Fitting a nanobody to a Sphingomonas antitoxin domain

The surface this nanobody covered was a mostly helical patch, where a tryptophan and several smaller nonpolar side chains lay beside a glutamate and an arginine. It belonged to an antitoxin Xre/MbcA/ParS-like toxin-binding domain-containing protein from an unclassified Sphingomonas.

Target sequence: MLNPPPAETDKPRTRQFRRHSDKPRLAPEAVARQGRVATLVWERLRDNAAVLEFLNAHDPGLDARPIDLAIANDDGIRAVLARLDVLHPLR

Starting nanobody: EVQLVESGGGLVQPGGSLTLSCAASGFTISTYYMAWYRQAPGKKRELVAYIDSEGKTSYMKSVKGRFTISRDNAKNSVYLQMNSLRAEDTAVYYCAAGDSPFFPRYWGQGTLVTVSS

A model of the two together, with the target as the first chain:
């Protein structure tokens, strides 16, 4: 699951929304894919809120949340970027 | 202990300039993405600019052409030159470091920039 950057009222370690440690930790490869896809989407959108909205919301064209596809494997990242090109074309 | 310490914030008139500095200790920045984030009152924190370990930079749309991020690995420091400041640039600015610019591992405490007439 994609976590947003530390929010608004918090330094690192502070008011991030985490109830406690019950969320599964991502494998190192999935963490790397999360960072990579978020950065690539940010390069297109240049807006943190837009990046989080795109990655975390169910997309009908992908029939999935983009972040779930992207962290699974490189083909998932390619599918997300192709969808991004449709929804937010350069120009 | 890992620390990022920002400095250089202050009150400035619209059209003015400021240079923000960020000194890192407890780790070496040379292999990290370094980034500046900002958080305006009532808004979520947003990525302003980043610089990779090779010196390549990228900026949010509203600051491109006005802000310049730079790094000095020998001084273990990163900077943000802010020119042509506008009221909407008013925010607390945070230095950050990590393996990617979007999910930094380390954060500073922030420095306040106020742009007001």
């Amino acid at each position: 699951m994609l976590n947003p950057p530390p929010a608004e009222t918090d330094k690192p370690r502070t008011r991030q929304f985490r109830r406690h440690s019950d969320k599964p930790r991502l494998a190192p490869e999935a963490v790397a894919r999360q960072g990579r896809v978020a950065t690539l989407v940010w390069e297109r959108l240049r807006d943190n809120a837009a990046v989080l909205e795109f990655l975390n919301a169910h997309d009908p064209g992908l029939d999935a949340r983009p972040i779930d596809l992207a962290i699974a494997n490189d083909d998932g990242i390619r599918a997300v970027l192709a969808r991004l090109d449709v929804l937010h074309p350069l120009r | 202990e890992v620390q990022l310490v920002e400095s250089g914030g202050g009150l400035v008139q619209p059209g003015g300039s400021l240079t923000l500095s960020c000194a890192a200790s407890g780790f070496t920045i040379s292999t990290y993405y370094m980034a500046w984030y900002r958080q305006a009152p009532g808004k979520k924190r947003e990525l302003v600019a980043y610089i990779d370990s090779e010196g390549k930079t990228s900026y949010m749309k509203s600051v491109k052409g006005r802000f310049t991020i730079s790094r000095d690995n020998a001084k273990n420091s990163v900077y943000l030159q802010m020119n042509s400041l506008r009221a909407e640039d008013t925010a607390v600015y945070y230095c950050a470091a990590g393996d990617s610019p979007f999910f930094p591992r380390y954060w500073g405490q922030g420095t306040l920039v106020t742009v007001s007439s």

Nobody measured binding here; every structure and outcome was a computer prediction. Residues are numbered sequentially along each chain, without an antibody numbering scheme.

In the starting model, the binder's third variable loop, CDR3, lay against the target's helices, while CDR2 reached target Glu43 and Arg46. Both loops met target Trp42, as did the binder's framework residue Leu47. A script made each variant by mutating the template, meaning the best design so far.

1. The first variant combined Ser58Thr in CDR2 with Phe102Tyr and Phe103Val in CDR3. Ser58 had hydrogen-bonded to target Glu43 and Arg46. Phe102 had nestled among target Ala38, Trp42, Asn48, Val51 and Leu52, and Phe103 against target Leu2, Gln34, Gly35 and Ala38. The mutations made predicted binding much weaker, and no reliable bound structure emerged. Adding a hydroxyl to one ring and removing the other may have spoiled a largely nonpolar fit.

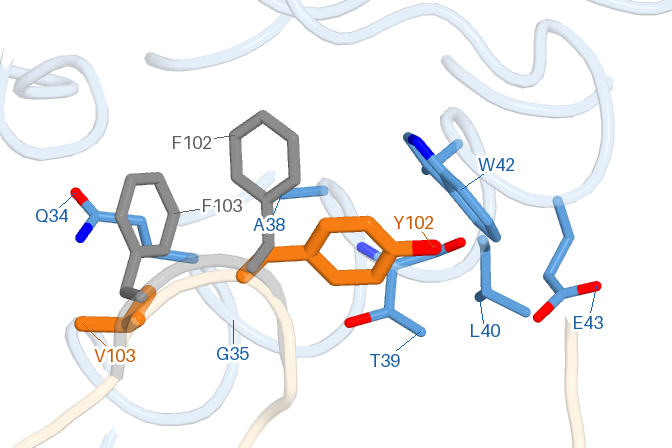
Phe102Tyr and Phe103Val on the template's pose, with old side chains gray, new ones orange, and target residues including Gln34, Ala38 and Trp42 blue. Throughout, dashed lines are the polar contacts of just the one model drawn; a bond that most other predictions lack is treated as absent in the text.

2. Tyr50Phe, Ser58Arg and Phe102Gly came together. Tyr50, in CDR2, had touched target Trp42 and, like Ser58, hydrogen-bonded to target Glu43; Phe102 had also met that tryptophan. The computed outcome for binding was a steep decline, with the binder's placement uncertain. Two bonding hydroxyls and an entire ring had gone, and any of these losses could have mattered.

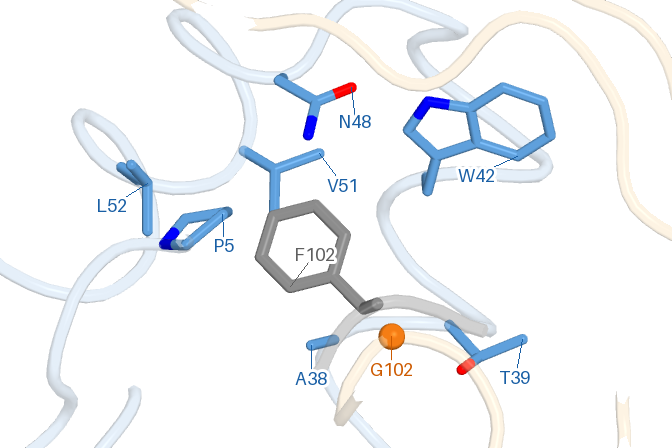
Phe102Gly on the template's pose, with target Ala38, Trp42, Val51 and Leu52.

3. Pro101Lys replaced the CDR3 proline that rested on target Thr39. With this mutation, the binder was expected to hold the target far less avidly. Its new contacts could not be trusted, but proline restricts the backbone, so a flexible lysine may have loosened the loop carrying the two phenylalanines.

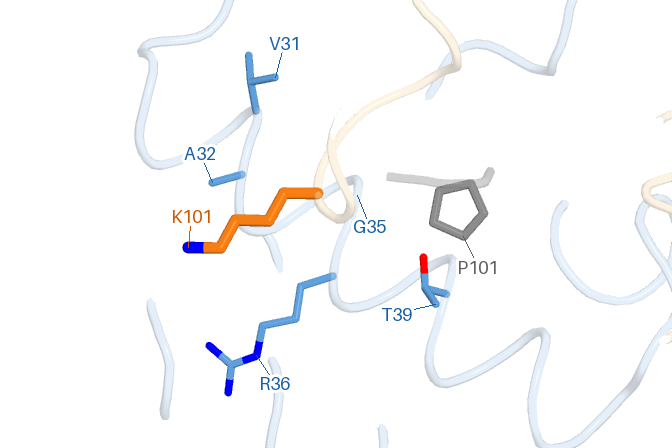
Pro101Lys on the template's pose, with target Gly35, Arg36 and Thr39.

4. Tyr50His changed the CDR2 ring that lay against target Trp42 and bonded to Glu43. Relative to the template, it was predicted to be detrimental to binding, and the binding geometry was unresolved. Histidine is shorter and more polar, and perhaps could not both cover the tryptophan and reach the glutamate.

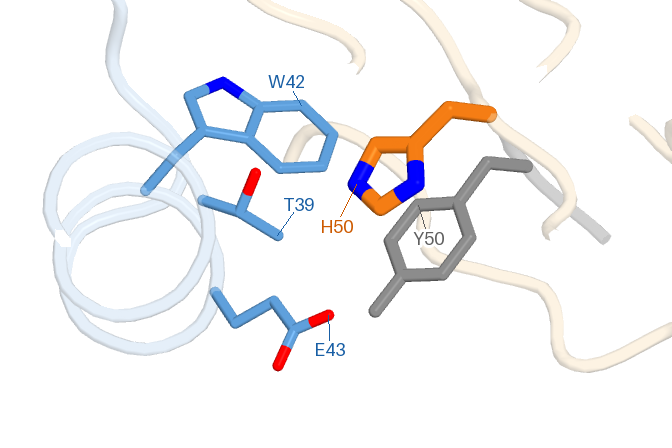
Tyr50His with target Thr39, Trp42 and Glu43.

5. Tyr50Phe was joined by Tyr59Asn and Ser100Lys. Tyr50 had bonded to target Glu43, Tyr59 in CDR2 had made a backbone hydrogen bond with target Arg46, and Ser100 in CDR3 had touched target Gly35. The modelled interface was plausibly less stable afterward, with no dependable arrangement to inspect. The missing hydroxyl at binder position 50 was one possible cause, though the other mutations could have contributed.

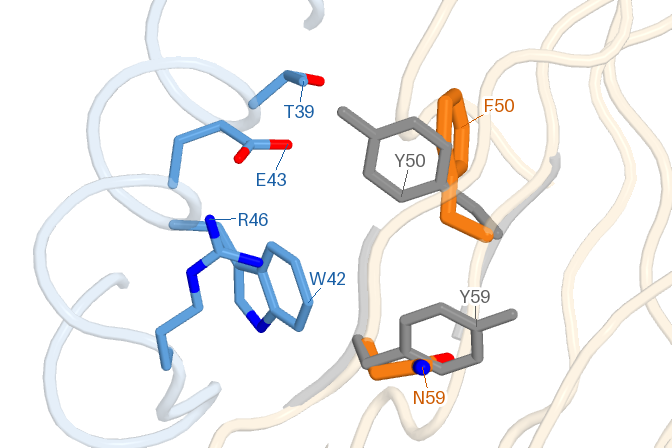
Tyr50Phe and Tyr59Asn on the template's pose, with target Trp42, Glu43 and Arg46.

6. Ser58Thr, Ser100Asp and Phe102Trp altered binder residues that had met, respectively, target Glu43 and Arg46, target Gly35, and the patch around target Trp42. They made computed binding much weaker. The model could not place the binder securely; possibly tryptophan's double ring was too large for the space phenylalanine had occupied.

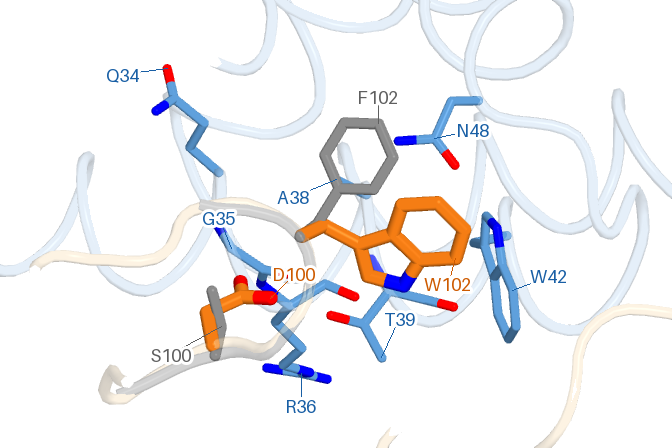
Phe102Trp and Ser100Asp on the template's pose, with target Gly35, Ala38 and Trp42.

7. This variant carried Ser58Leu, Ser100Gly and Phe103Arg. Ser58 had bonded to target Glu43 and Arg46, while Ser100 and Phe103 had both touched target Gly35. The predicted result was a large drop in binding, without a trustworthy pose. Leucine's side chain cannot hydrogen-bond, glycine adds flexibility, and arginine puts a charge in place of a nonpolar ring, so each was a suspect.

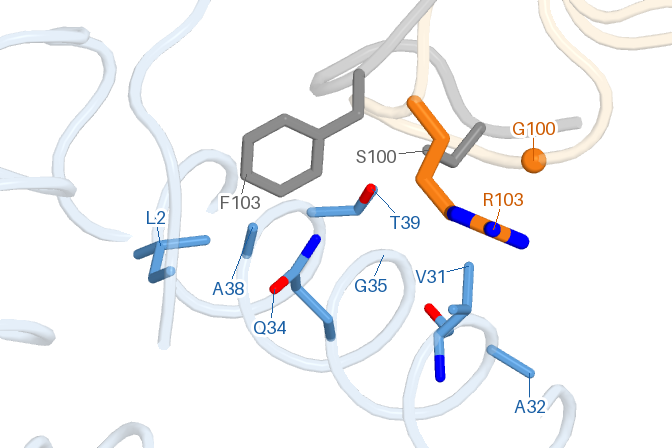
Phe103Arg and Ser100Gly on the template's pose, with target Leu2, Gln34, Gly35 and Ala38.

8. Ser100Gln, Pro101Thr and Phe102Trp rewrote a stretch of CDR3 that had run past target Gly35, Thr39 and Trp42. With them, the model suggested, the binder might well bind far less avidly. No clear docking emerged. Larger side chains on a less constrained backbone may have fitted the helix poorly.

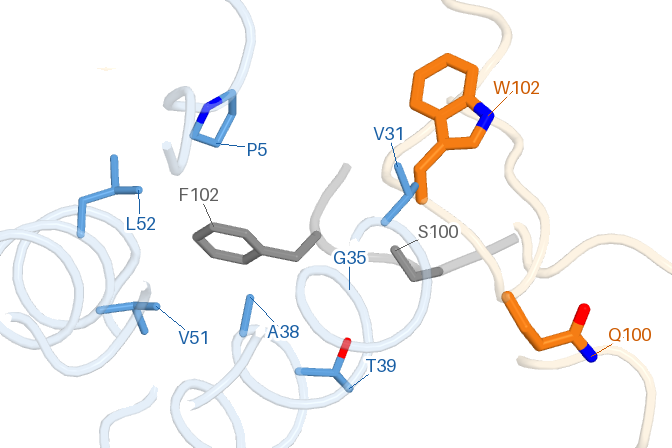
Phe102Trp and Ser100Gln on the template's pose, with target Gly35, Ala38, Thr39 and Val51.

9. Phe102Ser, on its own, replaced the binder ring seated among target Ala38, Trp42, Asn48, Val51 and Leu52. It was predicted to be highly detrimental compared with the template. The resulting complex was too uncertain to read, but a small polar serine probably left that hydrophobic surface uncovered.

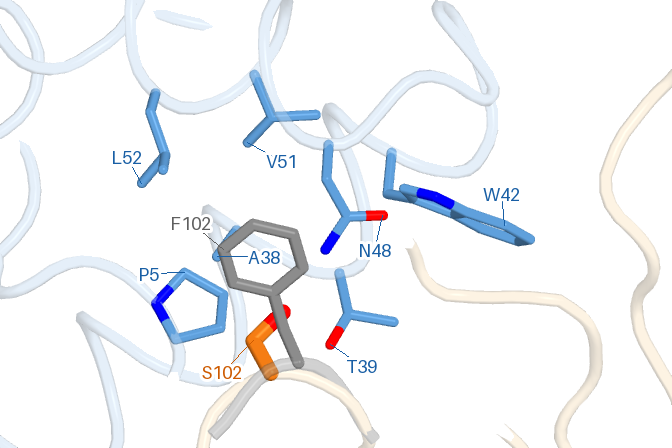
Phe102Ser on the template's pose, with target Ala38, Trp42, Val51 and Leu52.

10. Glu54Gly, Ser58Asp and Ser100Asn were made together. Glu54, in CDR2, had no consistent contact with the target; Ser58 had bonded to target Glu43 and Arg46, and Ser100 had touched target Gly35. The modelled interface was plausibly much more stable, and this variant became the template. Gly54 likewise had no regular partner, and Asn100 kept the Gly35 contact. Asp58 leaned on target Trp42 and formed a salt bridge with Arg46, although it sat near the similarly negative Glu43. The binder also shifted, parting its Phe103 from target Leu2 and its Trp107 from target Pro6. These contacts did not reveal which mutation had helped.

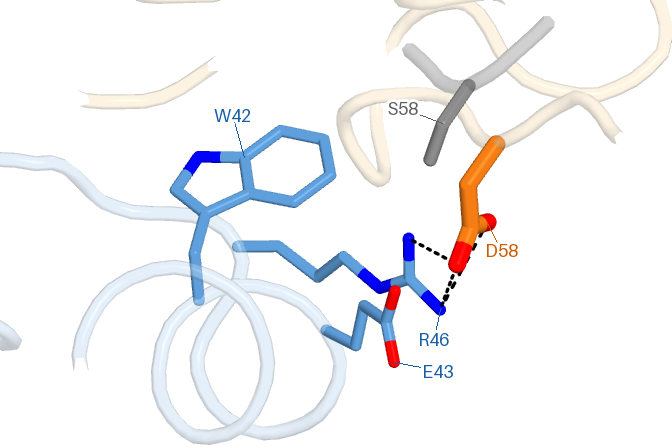
Ser58Asp with target Trp42, Glu43 and Arg46.

11. The new template received Tyr59Trp, Pro101Gly and Phe103Arg. Tyr59 had supplied the backbone bond to target Arg46, Pro101 had met target Thr39, and Phe103 had covered target Gln34 and Ala38. The mutations made predicted binding far weaker and left the pose in doubt. As with lysine earlier, replacing the proline may have relaxed CDR3, which here also lost a ring.

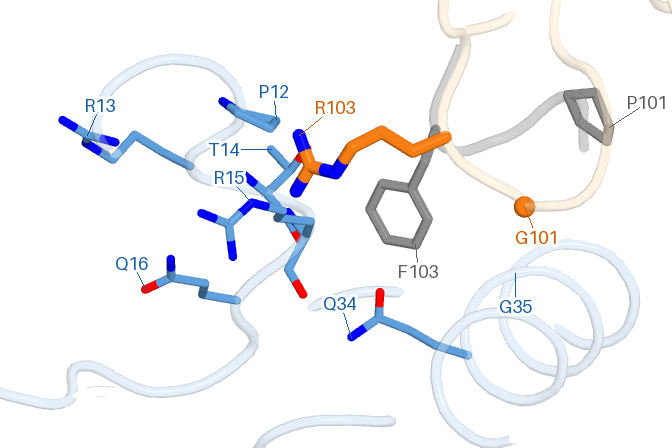
Phe103Arg and Pro101Gly on the template's pose, with target Arg13, Arg15, Gln34 and Gly35.

12. A single change, Tyr59Asp, was made where the binder formed its backbone hydrogen bond with target Arg46. The outcome was a sharp decline in computed binding, with no credible placement. A backbone bond need not depend on the side chain, so that contact did not explain the result. The tyrosine may have supported the local fold, or a second negative charge beside binder Asp58 may have been unwelcome.

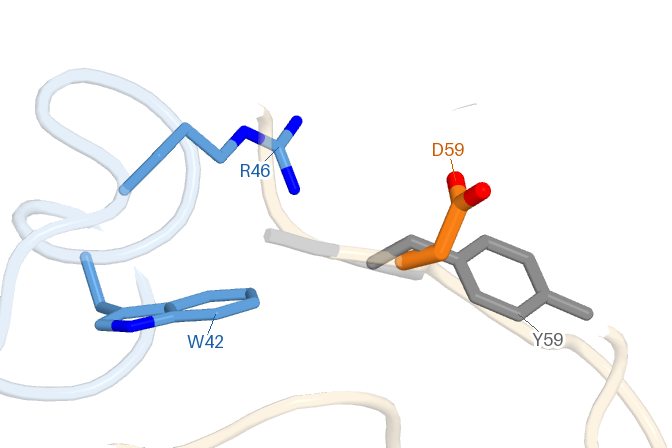
Tyr59Asp on the template's pose, with target Trp42 and Arg46.

13. Asp58Ser put the original residue back in place of the aspartate that touched target Trp42, paired with Arg46 and lay near Glu43. With it, the binder was predicted to bind more avidly, and the variant became the template, retaining Gly54 and Asn100. Ser58 again hydrogen-bonded to both Glu43 and Arg46. A neutral hydroxyl probably suited these opposite charges better than a carboxylate that attracted one and repelled the other. The earlier gain therefore appeared to come from Glu54Gly, Ser100Asn or both.

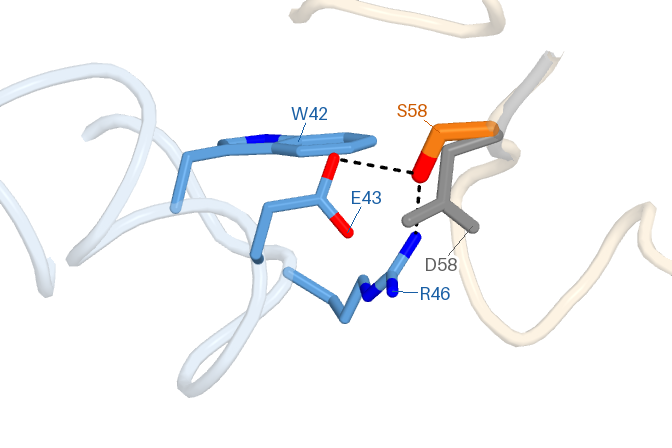
Asp58Ser with target Trp42, Glu43 and Arg46, the earlier binder overlaid on the variant's pose.

14. Tyr50Arg replaced a binder ring that now contacted target Thr39, Trp42 and Glu43, hydrogen-bonding to the last. Against the template, it was expected to be strongly detrimental to binding. Arginine could in principle pair with the glutamate, but there was no reliable structure to show this. As with histidine, tyrosine's combination of flat surface and well-placed hydroxyl seemed hard to replace.

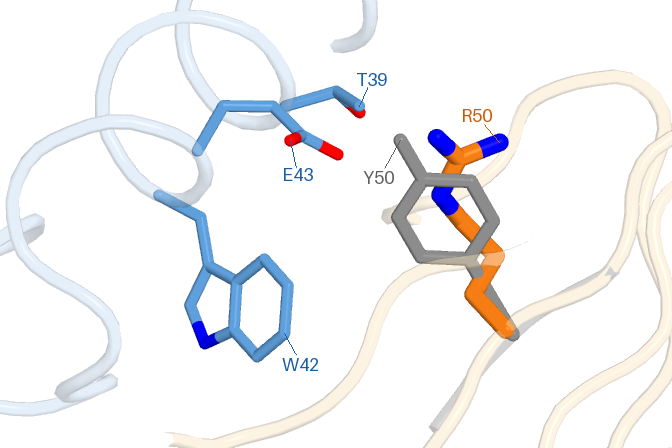
Tyr50Arg on the template's pose, with target Thr39, Trp42 and Glu43.

15. Asn100Ala shortened the CDR3 residue lying against target Gly35. The predicted interface was plausibly far less stable. Ala100 had no persistent target contact, and the binder moved, separating its Phe102 from target Asn48. In the framework, Glu46 now touched that asparagine, Lys61 formed a backbone-to-backbone hydrogen bond with target Arg46, and Lys64 brought a like charge near the same arginine. Asparagine may have helped seat CDR3 in a way alanine could not.

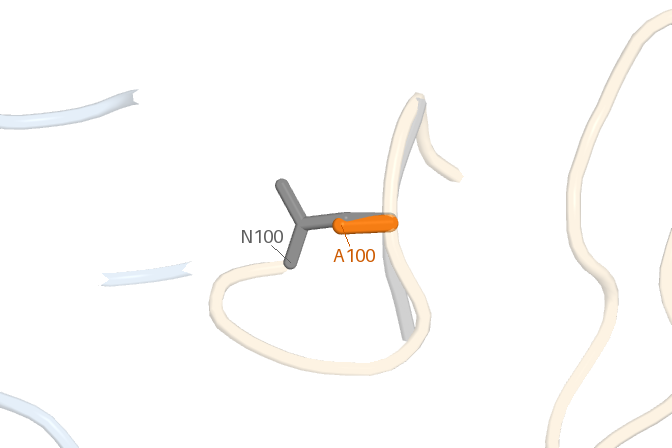
Asn100Ala, the earlier binder overlaid on the variant's pose, with no target residue near enough to draw.

16. Ser58Arg and Tyr59Leu changed the binder residues bonded to target Arg46, while Phe103Met changed the ring against target Leu2, Gln34 and Ala38. Together they made modelled binding much weaker, and the contacts could not be assigned. The new arginine may have repelled Arg46, and flexible methionine may have been a poor substitute for a flat ring.

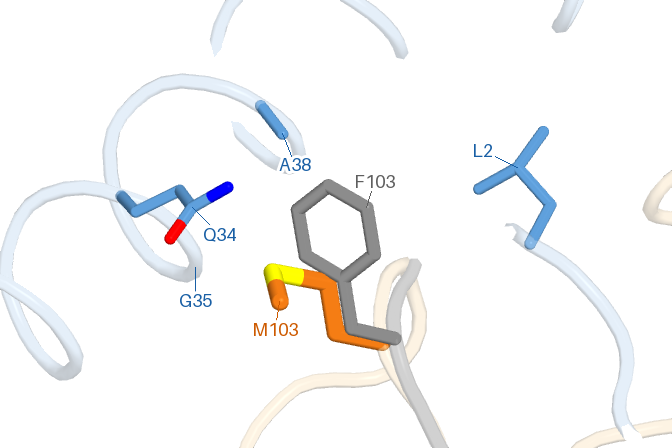
Phe103Met on the template's pose, with target Leu2, Gln34, Gly35 and Ala38.

17. Asn100Phe, Pro101Val and Phe102Leu were introduced where CDR3 met target Gly35, Thr39 and the Trp42 patch. The computed outcome was a large decline in binding, with an unsettled pose. All three new side chains were hydrophobic, which suggested that this surface needed a particular shape as well as nonpolar character.

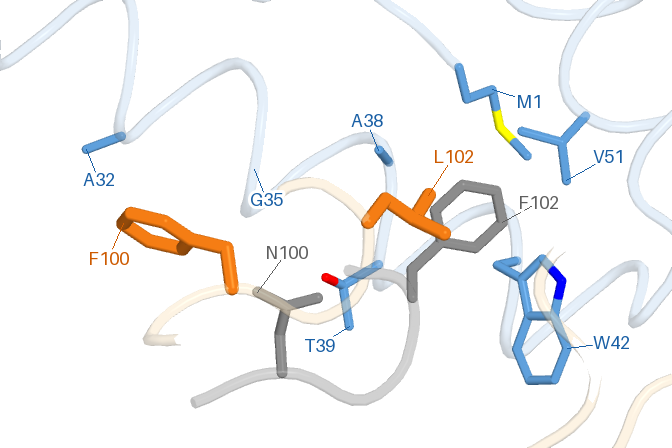
Phe102Leu and Asn100Phe with target Gly35, Ala38, Trp42 and Val51.

18. Pro101Ser put a small polar residue at the binder's contact with target Thr39. With it, the binder was expected to bind far less avidly, and its position on the target was unclear. Since small serine and long lysine had each fared badly alone, losing the proline ring was the likeliest common cause.

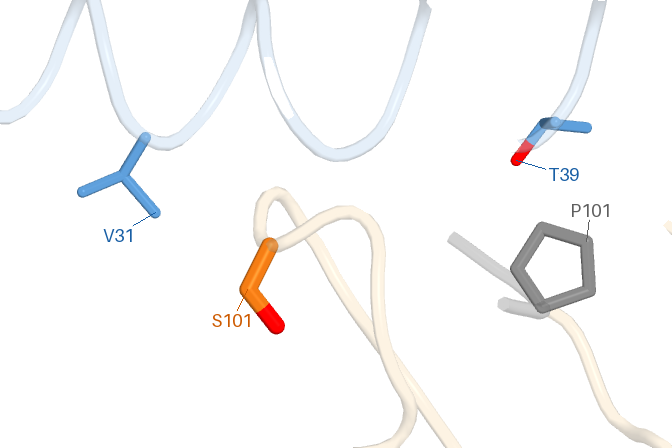
Pro101Ser on the template's pose, with target Val31 and Thr39.

19. Tyr59Lys, Phe102Ser and Phe103Arg replaced the binder's backbone partner for target Arg46 and both rings flanking target Ala38. Relative to the template, the set was predicted to be very detrimental, and it gave no convincing complex. Phe102Ser had been damaging alone and may have sufficed here, leaving the effect of the added positive charges unknown.

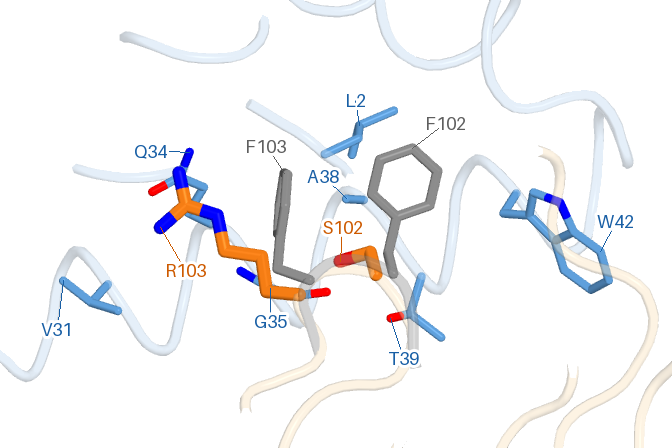
Phe102Ser and Phe103Arg on the template's pose, with target Leu2, Gln34, Ala38 and Trp42.

The best design overall was variant 13, which differed from the start only by Glu54Gly and Ser100Asn. Its predicted binding was far better than the starting nanobody's, and its interface was modelled with confidence.

Final sequence: EVQLVESGGGLVQPGGSLTLSCAASGFTISTYYMAWYRQAPGKKRELVAYIDSGGKTSYMKSVKGRFTISRDNAKNSVYLQMNSLRAEDTAVYYCAAGDNPFFPRYWGQGTLVTVSS

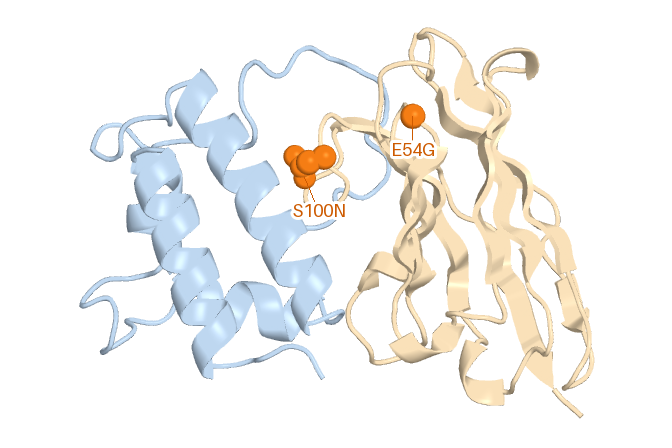
The whole final complex, with the target pale blue, the binder pale orange, and the changes Glu54Gly and Ser100Asn marked by orange spheres.

For this target, the predictions favored a CDR3 with Asn100 against target Gly35, a rigid Pro101 on Thr39, and two phenylalanines. Binder Phe102 covered target Ala38, Trp42, Asn48, Val51 and Leu52, while binder Phe103 covered target Leu2, Gln34 and Ala38. Single mutations supported the choices at positions 100 to 102; Phe103 was only ever changed in combination, so its case was less direct.

In CDR2, the predictions favored tyrosine at position 50, with its ring by target Trp42 and its hydroxyl toward Glu43, and a small neutral serine at 58 bridging target Glu43 and Arg46. Binder Tyr59 was also worth keeping, although it bonded through the backbone. Gly54 accompanied the gain, but its share was never separated from that of Asn100. The framework completed the interface with two residues that were never mutated, Leu47 against target Trp42 and Asn48, and Lys61 against target Arg46.

The predictions argued against replacing the binder's proline, shrinking Phe102 to serine or Asn100 to alanine, and putting histidine or arginine at 50 or aspartate at 59. At position 58, between the target's opposite charges, they preferred a hydroxyl that could bond to both over an aspartate that formed a salt bridge with one.